# Reading a nanobody interface, mutation by mutation

## The starting design

The starting design is a nanobody modelled against a helix-turn-helix family protein from Paraburkholderia.

Target: MNQEEQTPLSKSVGKAIANRRVLANLTQEQVAEKLGIGQEAISRMERGVASPTVTRLAELADIYKCDLSQLLTEASDREDDQAKIISAIIGRLPSNDRLLLIEWLKVFADRLLSVSRPN

Starting nanobody: QVQLQESGGGLVQPGGSLRLSCAASGSDFTVLEMGWYRQTPGNQRELVATIYSDGGTDYADSLKGRFTISRENAENTVYLQMNSLKPEDTAIYYCKYLPADPDGLLYDYWGQGTQVTVSS

The two are predicted to dock like this:
């Protein structure tokens, strides 16, 4: 209907924004002050009622000291973006542990495919 | 690991009231949002109410002020006050928690559900 309705994407973006604000230990009032807007505007973005512009996302990323690409990746349900998150997680592991985790990922994914299918 | 425990469900007559509660235990975490969903057999879970970290709330339009969500910050507990209950409110009620995550893995935790039955 209008731009203020919640959508799956706007909810995902809002959750990513809220996550980074909380991790930066900032209140919505503090972020609103830095941007020169009202606290309710931050709240609406985080609840997914208002969709931020690309410019607004860049400003938030700067405030939270993260990359704009990081916010988009965390909000995305694209397979390629989810793969980037997995890569970052496993990249912290030694090679043998990475291989083990990849093996278990395959097993778990195969199981989920068999469970979620109708008989 | 987070475990969620719902309570407060049961059988009630039309026009009655129930208060559901959901307590999170198992580990420290910062909550981005908490909520209640309900489900009848053969149907998808539907939103009842959400409460966000800023205290803001969203409700399903059909519930029109009959239900109130609230939270107790010190205990990581969320409540659903259900008033003026009708037979169509009969469902399994699930609580939901969304914790913050440093890796950006923002997935909901769900409770086991508590049955609410409204019948004369």
């Amino acid at each position: 209907m209008n731009q203020e309705e919640q959508t799956p994407l706007s909810k995902s973006v809002g959750k990513a924004i809220a996550n980074r604000r909380v991790l930066a230990n900032l209140t919505q009032e503090q972020v609103a002050e830095k941007l020169g807007i009202g606290q309710e505007a931050i709240s609406r973005m985080e609840r997914g009622v208002a969709s931020p512009t690309v410019t607004r996302l860049a400003e938030l990323a700067d405030i939270y000291k993260c990359d704009l690409s990081q916010l988009l990746t965390e909000a995305s349900d694209r397979e390629d973006d989810q793969a980037k998150i997995i890569s970052a997680i496993i990249g912290r592991l030694p090679s043998n542990d990475r291989l083990l985790l990849i093996e278990w990922l395959k097993v778990f994914a195969d199981r989920l495919l068999s469970v979620s299918r109708p008989n | 690991q987070v475990q969620l425990q719902e309570s407060g469900g049961g059988l009630v007559q039309p026009g009655g009231s129930l208060r559901l509660s959901c307590a999170a235990s198992g580990s420290d975490f910062t909550v981005l949002e908490m909520g209640w969903y309900r489900q009848t057999p053969g149907n998808q879970r539907e939103l009842v109410a959400t409460i966000y970290s800023d205290g803001g709330t969203d409700y399903a339009d059909s519930l029109k002020g009959r239900f109130t969500i609230s939270r107790e910050n010190a205990e990581n507990t969320v409540y659903l006050q259900m008033n003026s209950l009708k037979p169509e409110d009969t469902a399994i009620y699930y609580c939901k928690y969304l914790p913050a995550d440093p890796d950006g893995l923002l997935y909901d935790y769900w409770g086991q559900g508590t049955q609410v039955t409204v019948s004369s």

Numbering is sequential along each chain, with no antibody scheme. All structures and effects here come from computation, not from experiment.

The nanobody sits against the target's helical stretch from Lys15 to Leu23. CDR1 lies on the target's Ala18, Asn19 and Val22, while CDR2 makes polar contacts with Gln6, Arg21, Ser43 and Arg47. CDR3 runs past Lys15, Asn19 and Arg20 to reach Ile85, Ile89 and Arg92.

Each mutant is built on and compared with the incumbent, the best design so far. Mutated residues are always the nanobody's, and their contact partners the target's.

## A100D + D103N

In CDR3, Ala100 grazes Asn19, Val22 and Leu23, and Asp103 forms a salt bridge with Arg92. The mutant underperforms badly in silico and has no reliable pose. Placing a charge beside hydrophobic residues could be costly, as could neutralizing Arg92's partner.

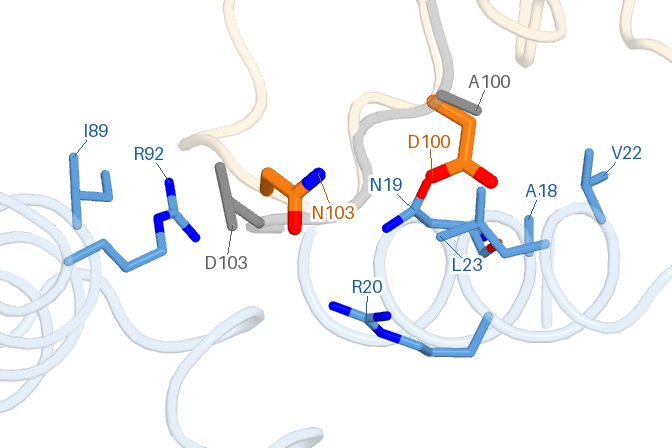
A100D and D103N near Leu23 and Arg92, overlaid on the incumbent's pose, with old side chains gray, new ones orange and target residues blue. These views use one predicted model apiece and draw its polar contacts as dashes; some don't hold up in repeat predictions, and the text doesn't count them.

## D54S + L98Y

Asp54 in CDR2 rests on Gln28 and hydrogen-bonds to Ser43; Leu98 in CDR3 lies against Lys15. The pair is predicted to be strongly deleterious, leaving the placement uncertain. Serine may be too short, or tyrosine too bulky.

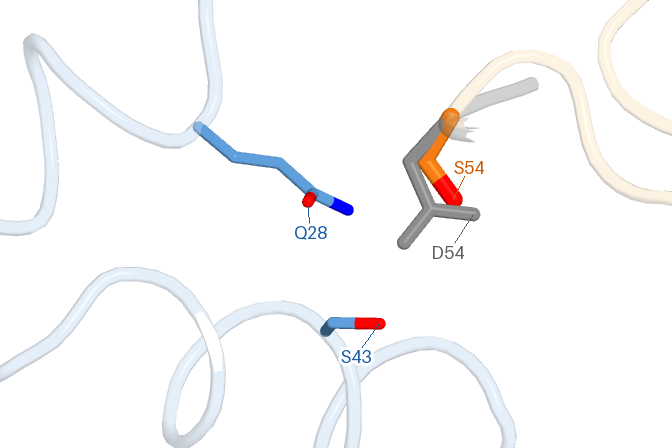
D54S overlaid on the incumbent's pose, with Gln28 and Ser43.

## G104P + D108A

Gly104 brushes Asn19, Arg20 and Glu74, and Asp108 only skims Lys15. Changing these CDR3 residues is predicted to be very harmful, and no convincing complex emerges. Such faint contacts explain little, though proline may forbid a backbone shape that glycine allows.

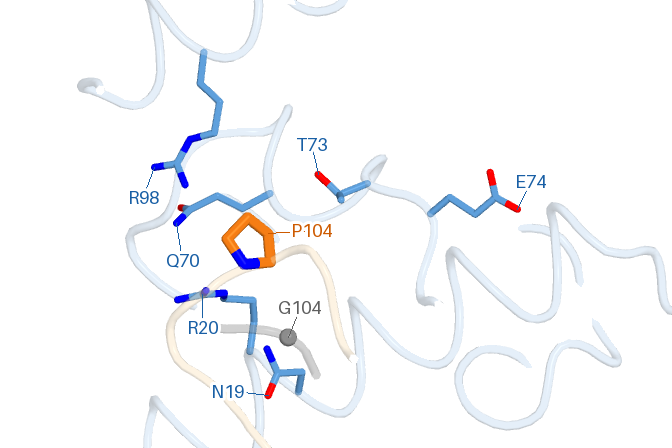
G104P with Asn19, Arg20 and Glu74.

## L98A + D101N

Leu98 leans on Lys15, and Asp101 makes a backbone hydrogen bond to Asn19. This mutant underperforms in silico. Asn101 keeps the bond, but Ala98 hardly reaches Lys15. Lost packing along the lysine's hydrocarbon stem is a plausible cause, although the removed charge may also count.

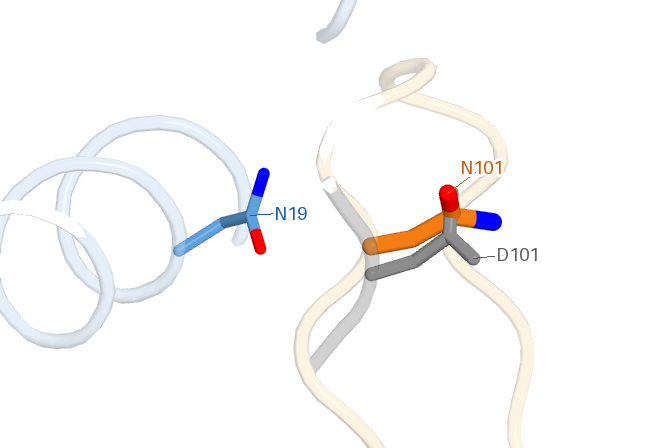
D101N beside Asn19.

## D103A + G104A

Asp103 pairs with Arg92, next to Gly104 and its light contacts. The double alanine is predicted to be highly deleterious and cannot be placed with confidence. Alanine cannot form the salt bridge, and even a methyl group may crowd position 104.

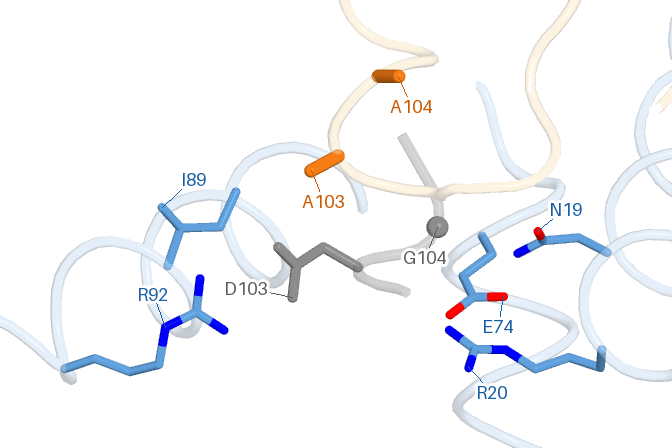
D103A and G104A overlaid on the incumbent's pose, with Asn19, Glu74 and Arg92.

## S53N + D101E

Ser53 in CDR2 hydrogen-bonds to Arg21, and the backbone of Asp101 to Asn19. In silico the mutant underperforms by a wide margin, with no settled pose. Both side chains grow, so either might disturb a closely spaced hydrogen bond.

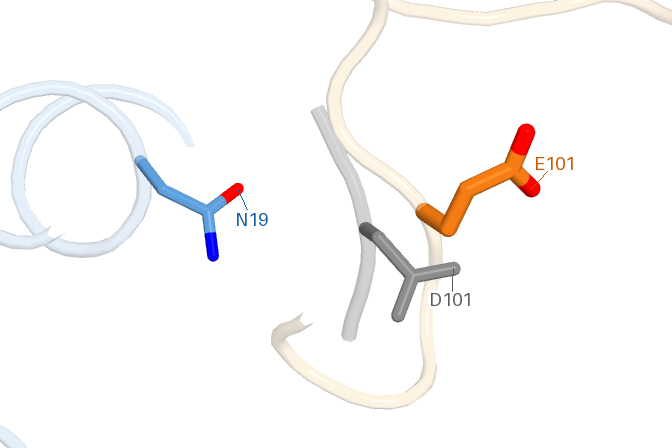
D101E overlaid on the incumbent's pose, beside Asn19.

## D58N + L106I

Asp58 in CDR2 hydrogen-bonds to Gln6 and forms a salt bridge with Arg47; Leu106 in CDR3 covers Lys15 and Asn19. These conservative-looking mutations are predicted to be severely harmful, and the pose becomes unreliable. Asparagine gives up the charge pairing, while isoleucine's earlier branching may fit the helix poorly.

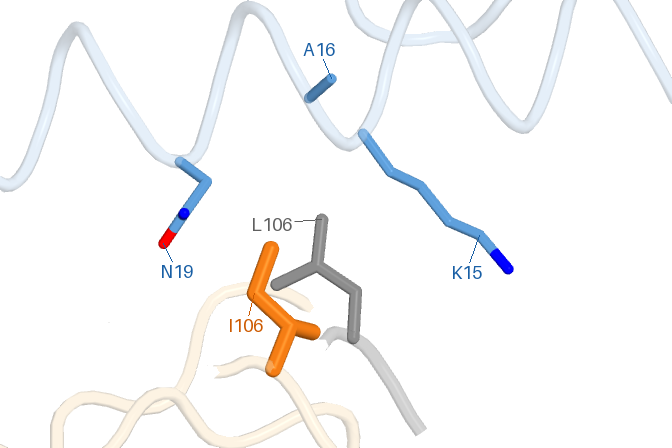
L106I overlaid on the incumbent's pose, with Lys15, Ala16 and Asn19.

## L32I + D54E

Leu32 in CDR1 contacts Ala18, Asn19 and Val22, while Asp54 meets Gln28 and Ser43. The mutant outperforms the start in silico and becomes the incumbent.

Ile32 packs only against Asn19. Glu54 gives up Ser43 but lies against Arg21, Thr27 and Gln28, forming a salt bridge with Arg21 and a hydrogen bond to the Gln28 backbone. The nanobody's Ala100 also settles onto Leu23. Glutamate's extra methylene probably brings its charge within reach of the arginine, though neither mutation is tested alone.

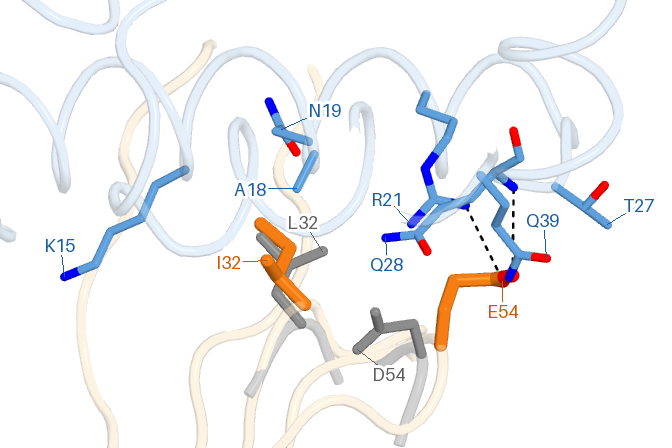
L32I and D54E with Asn19, Arg21, Thr27 and Gln28.

## E33Q + E54N

Glu33 in CDR1 just reaches Lys15, and Glu54 holds Arg21, Thr27 and Gln28. A strongly deleterious effect is predicted, with no trustworthy pose. Both mutations remove negative charge near basic target residues, and asparagine is also shorter than glutamate.

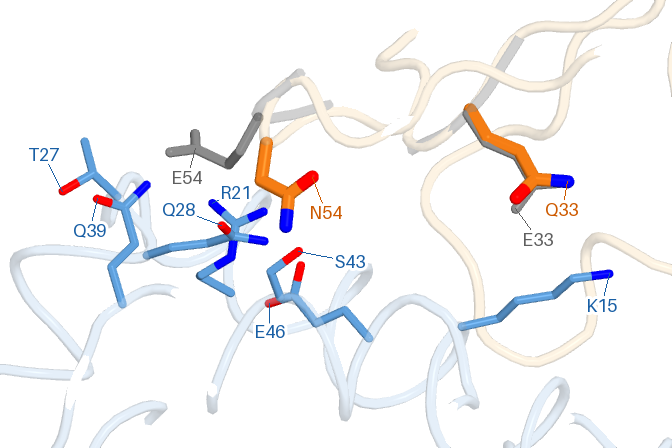
E33Q and E54N overlaid on the incumbent's pose, with Lys15, Arg21 and Gln28.

## I32S + S53G

Ile32 rests on Asn19, and Ser53 bonds to Arg21. The mutant heavily underperforms in silico and finds no clear placement. Trimming these side chains probably sacrifices both nonpolar packing and a hydrogen-bonding hydroxyl.

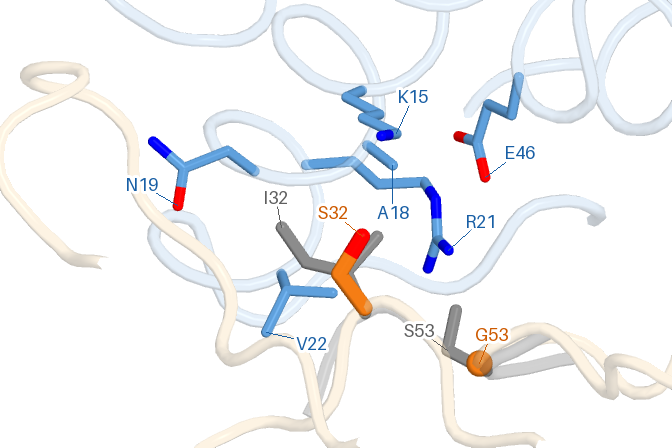
I32S and S53G overlaid on the incumbent's pose, with Asn19 and Arg21.

## I32R + P102A

Ile32 contacts Asn19, while Pro102 in CDR3 makes a backbone hydrogen bond to Arg20. The combination is predicted to be very harmful, leaving the pose in doubt. Arginine brings bulk and positive charge to an already basic helix, and losing proline may loosen the loop.

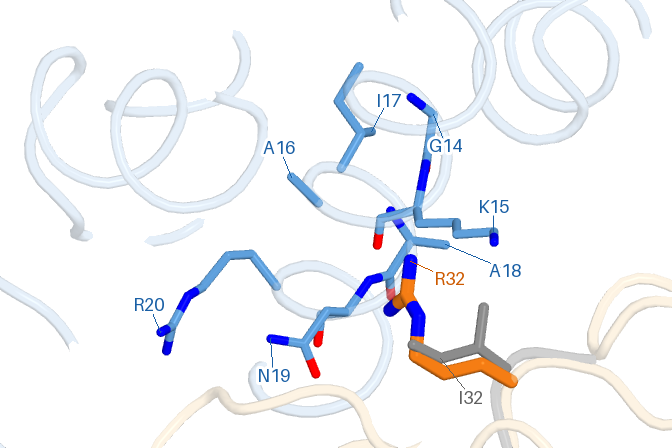
I32R overlaid on the incumbent's pose, with Lys15, Ala18 and Asn19.

## G104H + L106E

Gly104 sits lightly by Asn19, Arg20 and Glu74; Leu106 lies across Lys15 and Asn19. This mutant underperforms drastically in silico, without a dependable pose. Histidine may not fit, and any attraction between glutamate and Lys15 may not repay the lost leucine packing.

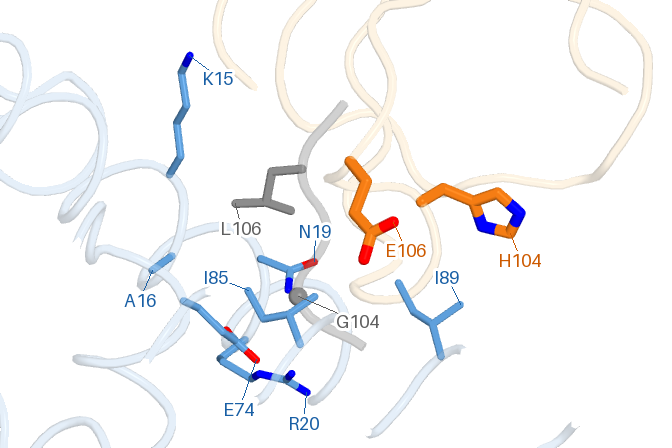
G104H and L106E overlaid on the incumbent's pose, with Lys15, Asn19 and Glu74.

## I32V + L105K

Ile32 touches Asn19, and Leu105 in CDR3 touches Ile85. The pair is predicted to be deleterious. Val32 retains its contact, but Lys105 finds no lasting partner, and the nanobody's Asp103 loses its salt bridge with Arg92. Lysine is the likelier cause, since its charge suits neither a hydrophobic patch nor a nearby arginine.

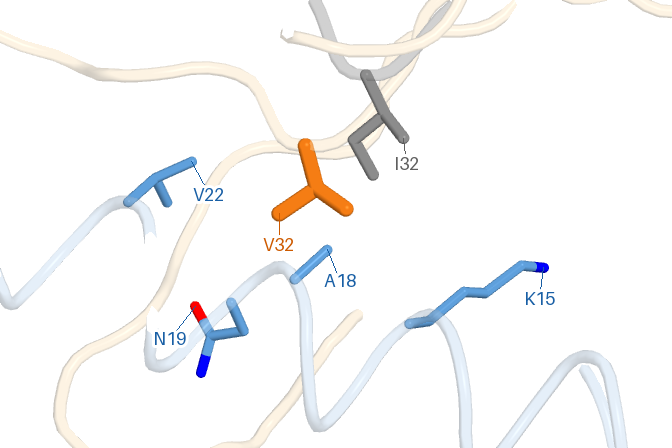
I32V with Ala18, Asn19 and Val22.

## T30P + G56D

Thr30 in CDR1 lies on Val22, while Gly56 in CDR2 has no consistent contact. These mutations are predicted to be beneficial, and the new incumbent carries them along with L32I + D54E.

Pro30 stays on Val22, and Asp56 hydrogen-bonds to Ser43 despite the like charge of the target's Glu40 nearby. Elsewhere, the nanobody's Phe29 gains packing with Leu23, Leu106 with Ala16, and Asp108 forms a salt bridge with Lys15. Proline may stiffen CDR1 while aspartate anchors CDR2, but their contributions cannot be separated.

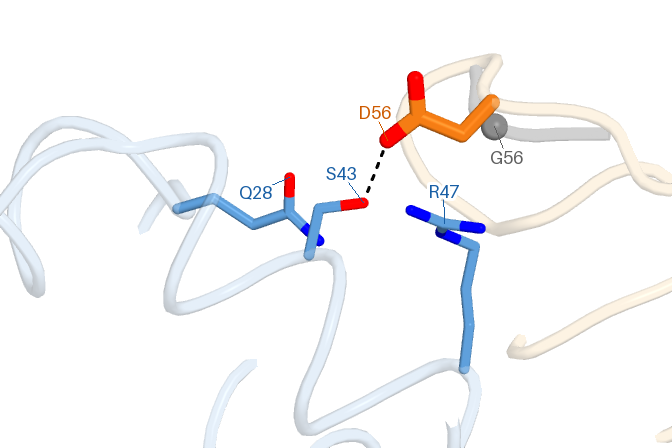
G56D with Gln28, Ser43 and Arg47.

## P30Y + L106W

Pro30 sits on Val22, and Leu106 on Lys15, Ala16 and Asn19. The aromatic pair is predicted to be highly harmful. Both keep those contacts, and Trp106 adds Glu74. However, the nanobody's Phe29 leaves Leu23, and Asp103 loses both its packing on Ile89 and its salt bridge with Arg92. The large rings probably displace neighboring parts of the loops.

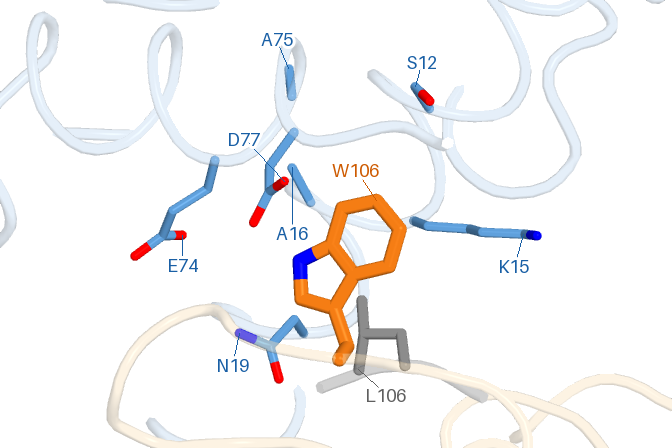
L106W with Lys15, Ala16, Asn19 and Glu74.

## E54S + G104V

Glu54 engages Arg21, Thr27 and Gln28; Gly104 grazes Asn19, Arg20, Glu74 and Ile85. The mutant falls far short of the incumbent in silico, and its placement is unresolved. Serine cannot supply the salt bridge, and valine may strain a turn suited to glycine.

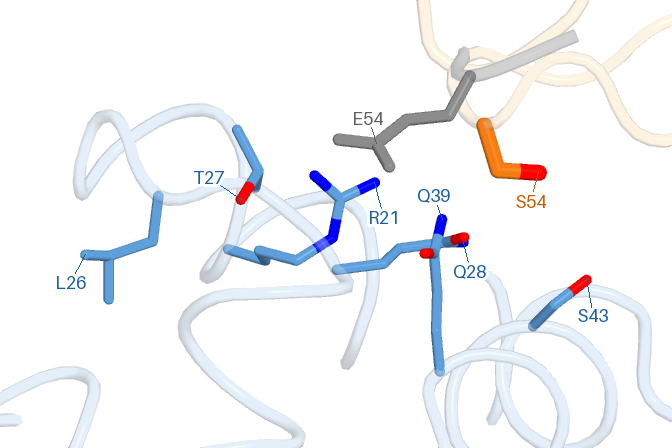
E54S overlaid on the incumbent's pose, with Arg21, Thr27 and Gln28.

## I32N + E33Y

Ile32 lies against Asn19, and Glu33 skims Lys15. Together the mutations are predicted to be severely deleterious, yielding no credible pose. Position 32 may need a nonpolar side chain, or position 33 its negative charge.

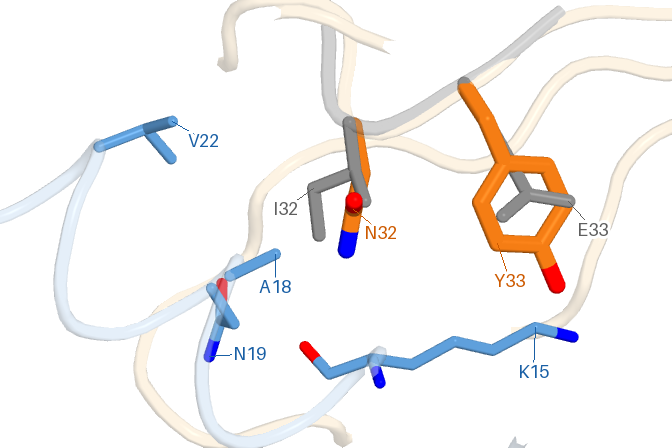
I32N and E33Y overlaid on the incumbent's pose, with Lys15 and Asn19.

## D56N + L106F

Asp56 bonds to Ser43 close to Glu40, and Leu106 covers Lys15, Ala16 and Asn19. The mutant underperforms in silico. Asn56 keeps the hydrogen bond without the like-charge clash, and Phe106 keeps leucine's contacts while adding Glu74. The contacts do not explain this result.

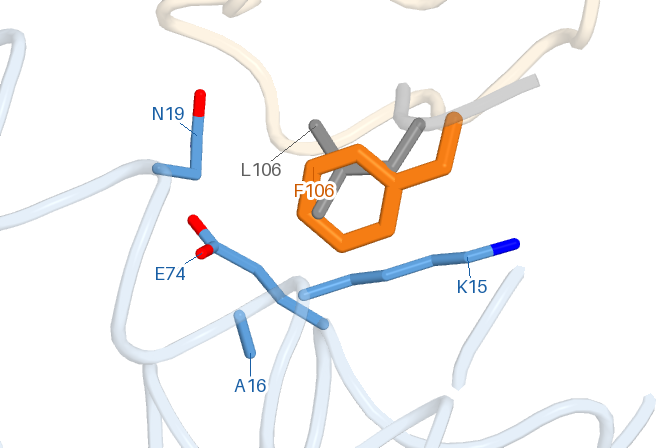
L106F with Lys15, Ala16, Asn19 and Glu74.

## The best design

The best design carries T30P + L32I + D54E + G56D. It greatly outperforms the start in silico, although its predicted interface is only moderately confident.

Final nanobody: QVQLQESGGGLVQPGGSLRLSCAASGSDFPVIEMGWYRQTPGNQRELVATIYSEGDTDYADSLKGRFTISRENAENTVYLQMNSLKPEDTAIYYCKYLPADPDGLLYDYWGQGTQVTVSS

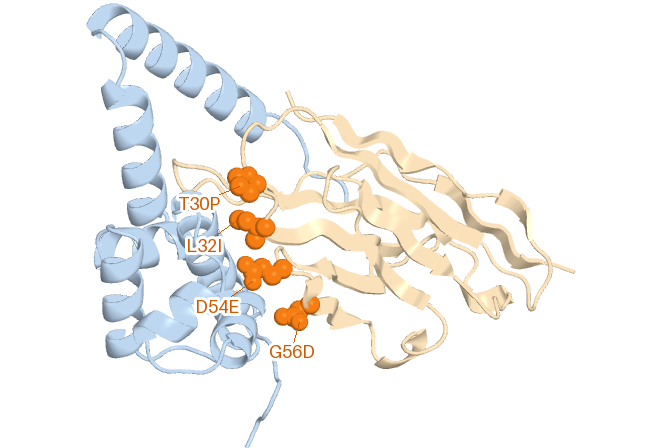
The final complex, with the target pale blue, the nanobody pale orange and the side chains that differ from the start as orange spheres.

## What this target wants

Because the mutations come in pairs, preferences at single positions are inferences.

The predictions favor acidic nanobody residues facing the target's basic ones: Glu54 at Arg21, Asp58 at Arg47, Asp103 at Arg92 and Asp108 at Lys15. Short polar side chains, Ser53 and Asp56, supply hydrogen bonds to Arg21 and Ser43.

They also favor close nonpolar packing along the central helix: Phe29 and Ala100 on Leu23, Pro30 on Val22, Ile32 on Asn19, and Leu98 and Leu106 on Lys15. Leu105 suits the hydrophobic Ile85 and Ile89. CDR3 fares best with Asp101 and Pro102, whose backbones bond to Asn19 and Arg20, and with glycine at 104.

The predictions disfavor neutralizing the salt-bridging acids, polar or charged replacements at 32 and 105, any tested substitute for Gly104, and aromatic rings at 30 and 106, even where a ring touches more of the target.